Researcher: The binder covers a largely helical, acid-rich surface, dotted with nonpolar side chains, on a DUF3775 domain-containing protein from Alphaproteobacteria.

The target sequence is: MELTVSLDIVCRLIVRARELEAQVPAIENDDEEDPTDSDDPMAVLEDEANEAIEDEVRTLLEDLADDEVADVLALALVGRGTYDATEWDEALEAANEDDAETMVEQLLDMPMLAGYLEAGLTAFDLSCDGIGQID

The starting minibinder, 76 residues long, is: SNKKLEKRRERLLRRLLRKIRYILRKAAYLINKIIKKILKTKSEKEREKLIKMIEQAQKKAREKITEMIEEYEKQN

Modeller: The structures and binding effects we discuss are all computed, and none is measured.

Researcher: What does the first swap, Y29V in the binder's first helix, do?

Modeller: Predicted affinity is about level, so tyrosine stays. Its ring lies against the target's P25, P35 and V44, while valine reaches only P25. Gains elsewhere, including a salt bridge from binder K26 to target D47, may offset the loss.

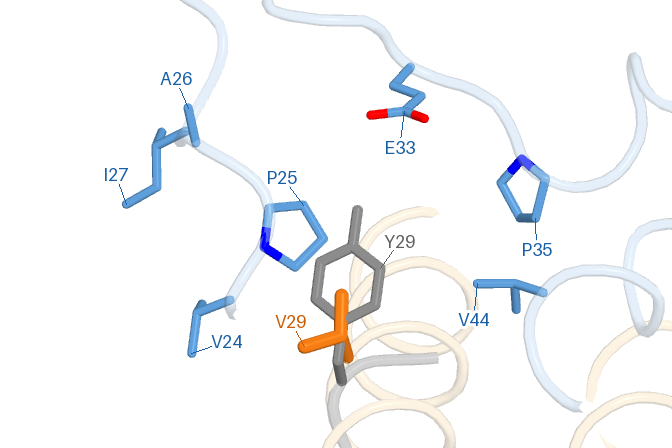
Y29V near target P25, P35 and V44, with the old side chain gray, the new one orange and target residues blue. The close-ups each come from a single predicted structure, whose polar contacts are dashed; a bond that most other predictions lack is treated as absent in the text.

Researcher: And Y29D?

Modeller: Predicted binding is far weaker. The binder cannot be placed reliably, so there are no new contacts to read, but a charge probably suits this nonpolar patch poorly.

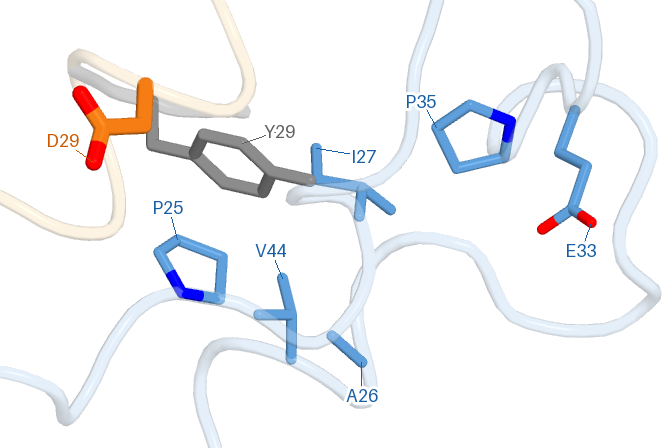
Y29D with target P25, E33, P35 and V44.

Researcher: How about Y29E?

Modeller: Predicted affinity again falls steeply, with no dependable arrangement of the complex. Since valine is tolerated, the likely trouble with both acids is their charge, close to the target's prolines and acidic E33.

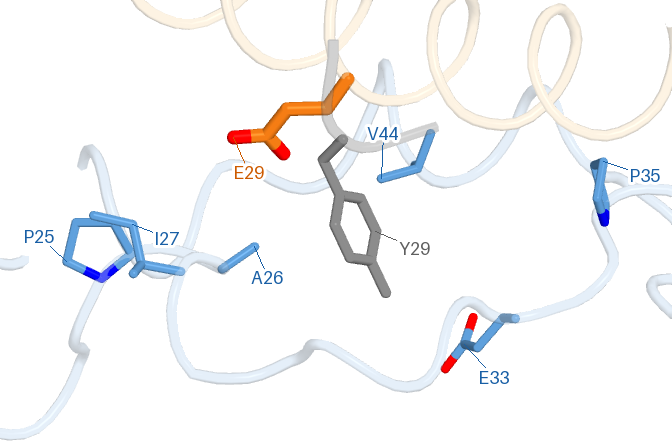
Y29E with target P25, E33, P35 and V44.

Researcher: What about R18E, earlier in that helix?

Modeller: It is predicted to bind far worse. The arginine forms salt bridges with the target's E54, E105 and D109 and a hydrogen bond to the E105 backbone. The variant's placement is uncertain, but those acids would presumably repel glutamate.

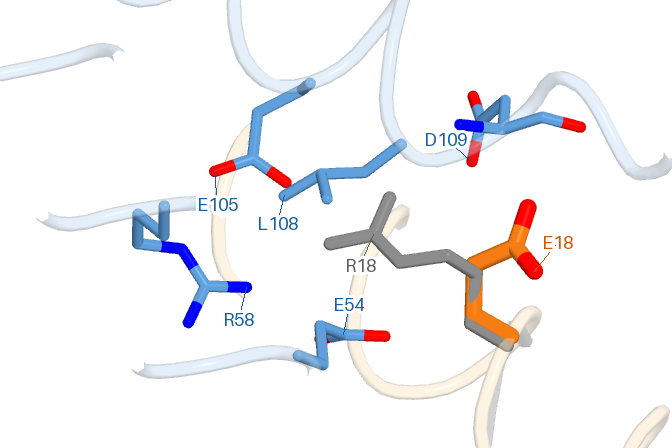
R18E laid onto the earlier design's pose, by target E54, E105 and D109.

Researcher: What happens with Y22W, one turn along?

Modeller: Predicted affinity rises, making this the best design so far. Tyrosine rests against the target's N50 and hydrogen-bonds to E54. Tryptophan gives up that bond but keeps N50 and reaches target L20, Q23 and V24, so its broader ring seems to repay the loss. Binder R21 also gains a salt bridge to target D109.

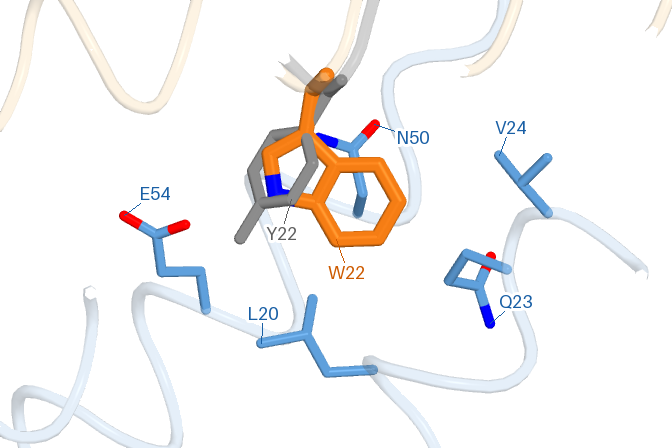
Y22W among target L20, Q23, V24, N50 and E54.

Researcher: With W22 carried forward, what does K26M do?

Modeller: It is predicted to boost binding, and it is kept. Lysine hydrogen-bonds to the target's N50 and the backbone of D47, whereas methionine settles against target P25 and V44. A flexible, nonpolar side chain plausibly gains by shielding these from water. Nearby, binder W22 trades target L20 for L45, and R21 loses its bridge.

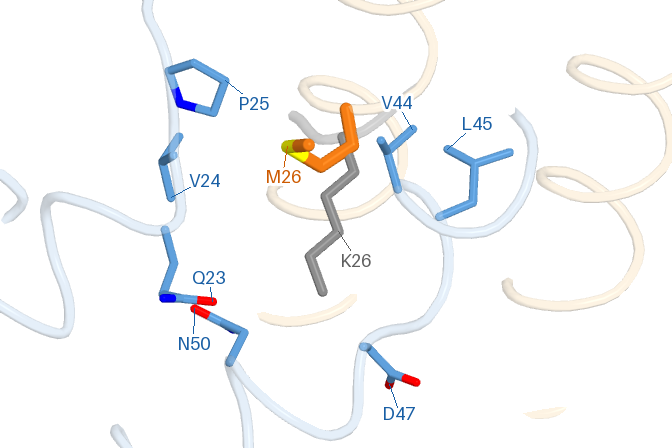
K26M with target P25, V44, D47 and N50.

Researcher: And K33R, further along the first helix?

Modeller: Predicted binding hardly changes, so lysine remains. Either residue meets the target's P35, bonds to the N29 backbone and pairs with D30. Arginine adds a bridge to target D34, but binder K37 loses its own to that acid, which may even things out.

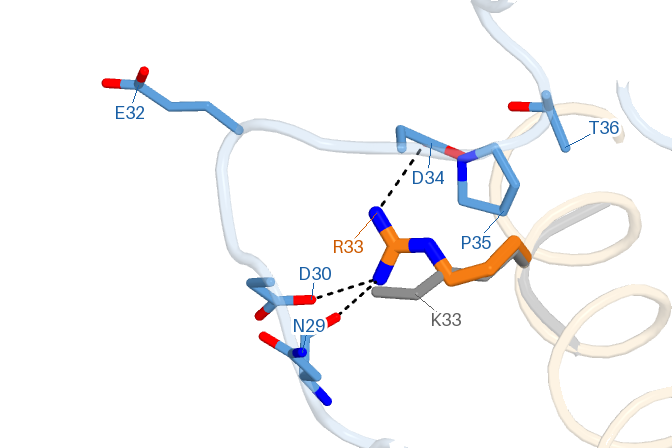
K33R beside target N29, D30, D34 and P35.

Researcher: How does the round with M26N go?

Modeller: Predicted affinity is much lower than for the best design so far. Asparagine touches the target's V24 and V44 and hydrogen-bonds to the V44 backbone, but loses P25. Both it and lysine offer hydrogen bonds and trail methionine, suggesting that nonpolar contact matters more here.

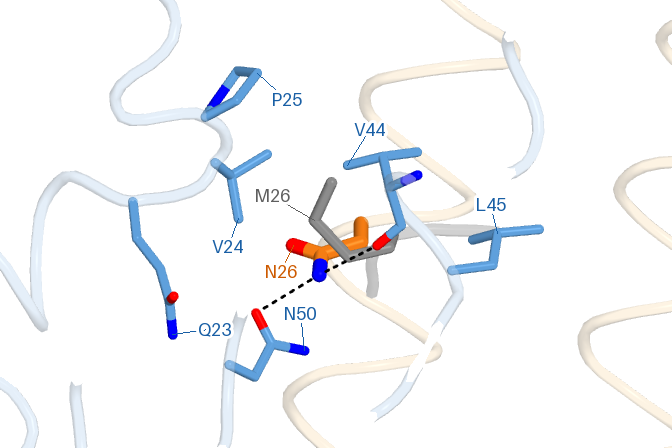
M26N with target V24, P25 and V44.

Researcher: What about R14M, near the start of the helix?

Modeller: That is predicted to diminish binding greatly. Arginine lies along the target's E105 and forms a salt bridge with D109, which methionine only grazes. Binder R11 also loses its bridge to target D99. This acidic stretch appears to call for a positive charge.

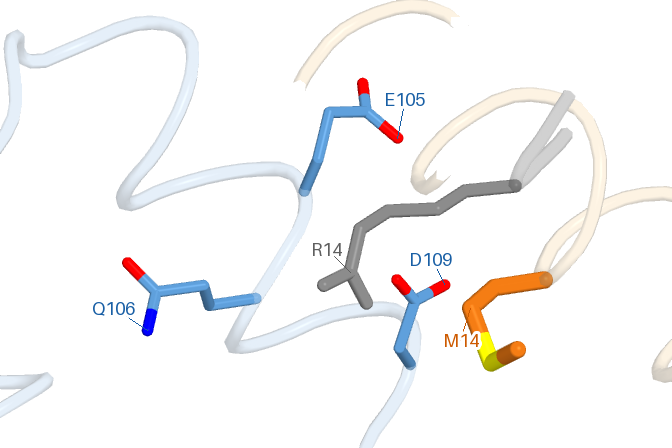
R14M near target E105, Q106 and D109.

Researcher: And W22I?

Modeller: Predicted affinity falls sharply. In the best design so far, the tryptophan is now modelled against the target's L45, E46, D47 and N50, with a hydrogen bond to N50. Isoleucine merely brushes target V24 and N50. The ring's exact seat varies between predictions, but a large aromatic surface seems to be what counts.

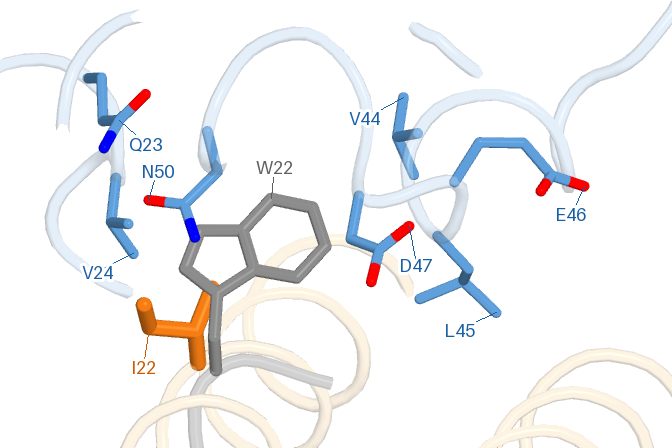
W22I with target V24, L45, E46, D47 and N50.

Researcher: What does R21P do next door?

Modeller: The variant is predicted to bind far worse, and no trustworthy placement emerges. The arginine has only a glancing contact with target D109, so that loss explains little. Proline lacks a backbone amide hydrogen and probably disrupts the helix carrying W22 and R18.

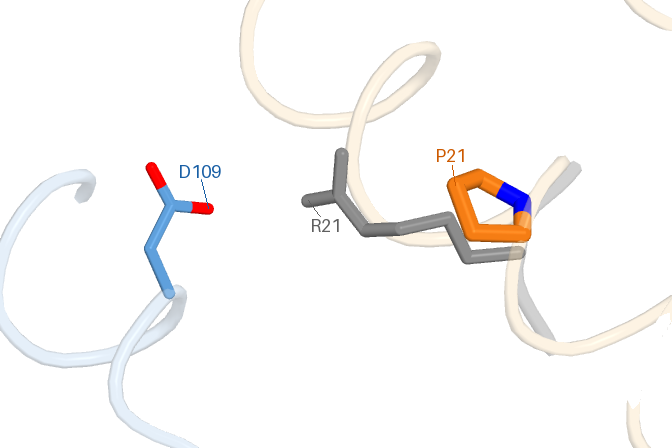
R21P laid onto the earlier design's pose, near target D109.

Researcher: How about M68Y, in the binder's second helix?

Modeller: Predicted binding is stronger, and Y68 joins W22 and M26 in the best design so far. Methionine scarcely reaches the target's D47, while tyrosine hydrogen-bonds to it. A hydroxyl donor suits a carboxylate, which likely explains the gain. Binder R14 also adds close contact with target D109.

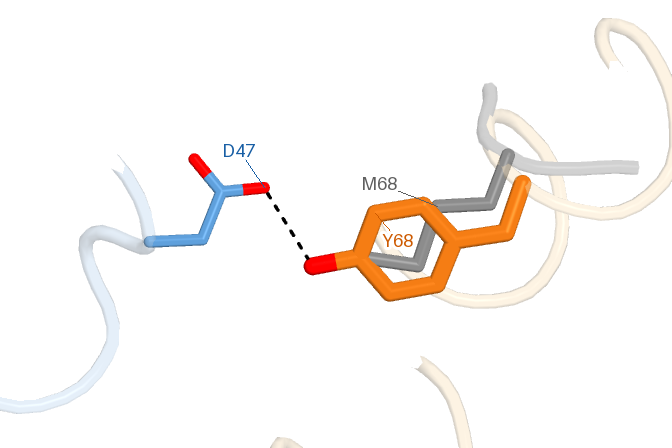
M68Y beside target D47.

Researcher: Back in the first helix, what comes of R11I?

Modeller: Predicted affinity is essentially unchanged, and the swap is not kept. Isoleucine loses arginine's bridge to target D99 and its contact with T102, but still leans on E101 and E105. That bridge, toward the edge of the interface, appears dispensable.

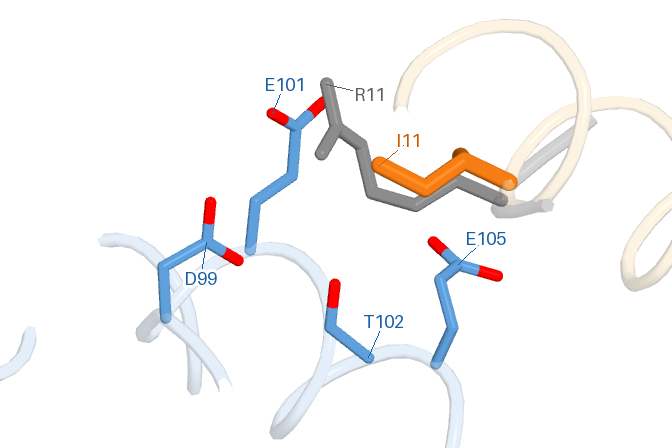
R11I with target D99, E101, T102 and E105.

Researcher: And R15D?

Modeller: Predicted affinity is lower. Arginine pairs with the target's E105, despite sitting near the like charge of target R58. Aspartate loses that pairing and lands close to target E54, probably trading attraction for repulsion.

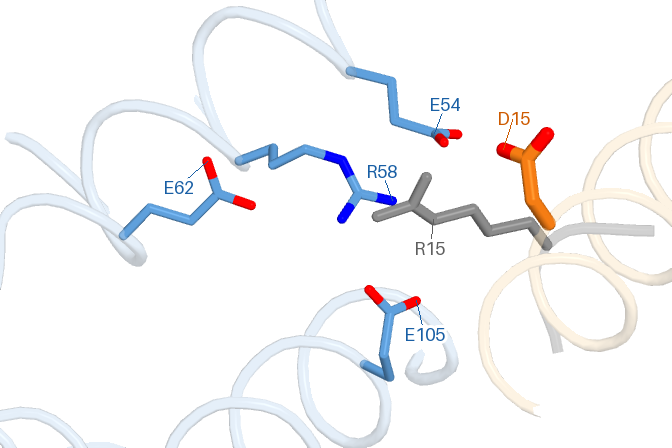
R15D among target E54, R58 and E105.

Researcher: What happens with M53E, in the second helix?

Modeller: It is predicted to diminish binding. Methionine covers the target's T36 and P41, whereas glutamate only skims M42. Binder L30 and K33 also lose contact with target P35. A charged group seems a poor replacement for that nonpolar cover.

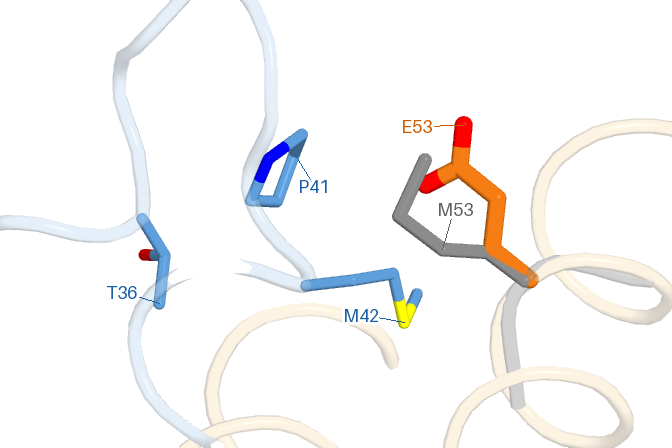
M53E near target T36, P41 and M42.

Researcher: How does the round with R18Y turn out?

Modeller: Predicted binding is much weaker. Tyrosine hydrogen-bonds to the target's N50 and touches P111, but arginine's bridges to E54, E105 and D109 are gone. With both an acid and a neutral ring faring badly, the positive charge looks important.

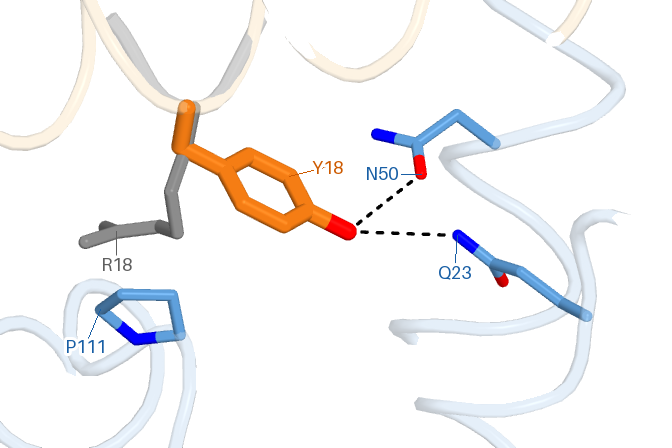
R18Y with the old binder laid onto the new pose, by target Q23, N50 and P111.

Researcher: And N32S, in the first helix?

Modeller: Predicted affinity holds about steady, so asparagine stays. Both side chains make only marginal contact with the target's I27, leaving little for this swap to alter.

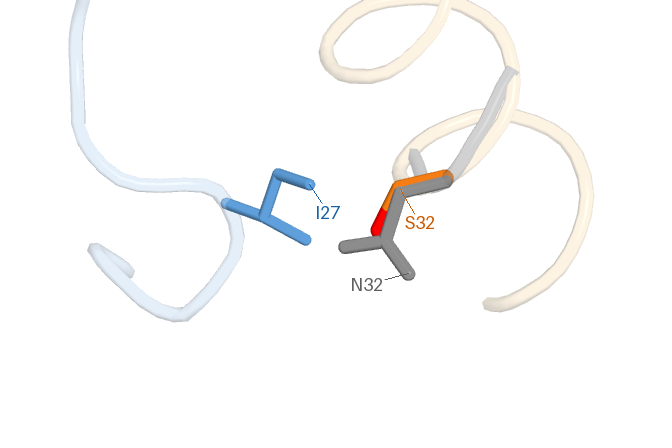
N32S beside target I27.

Researcher: Which design comes out best overall?

Modeller: The one carrying Y22W, K26M and M68Y, which is predicted to bind far better than the start, with a confidently modelled interface.

Its sequence is: SNKKLEKRRERLLRRLLRKIRWILRMAAYLINKIIKKILKTKSEKEREKLIKMIEQAQKKAREKITEYIEEYEKQN

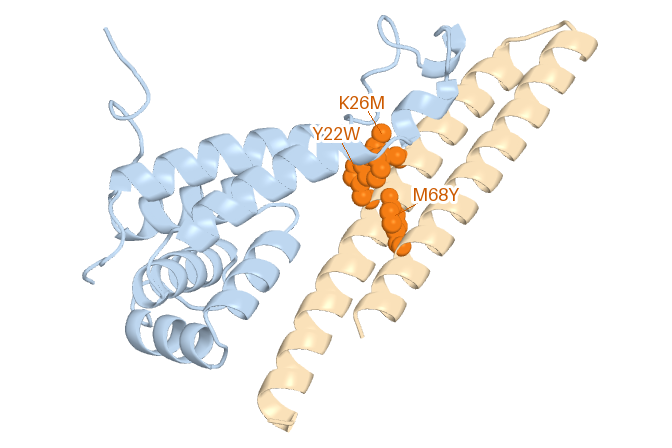
The whole final complex, with the target pale blue, the binder pale orange and the side chains that differ from the start as orange spheres.

Researcher: So what does this target want from a binder?

Modeller: The predictions favor arginines at binder positions 14, 15 and 18, facing the acidic cluster of target E54, E105 and D109. Further along, they favor a broad aromatic ring at 22 near target N50, methionine at 26 against P25 and V44, and an uncharged residue such as tyrosine or valine at 29. On the second helix, they favor a nonpolar side chain at 53 over target T36 and P41, and a tyrosine at 68 that can hydrogen-bond to D47.

Binder positions 11, 32 and 33 tolerate the swaps tried. The predictions argue against acids at 15, 18, 29 and 53, removing the charge at 14 or 18, a smaller side chain at 22, a polar one at 26, and proline within the first helix. Even on so acidic a target, they favor matching each patch locally, with positive charge where the acids cluster and nonpolar surface over the prolines and valines.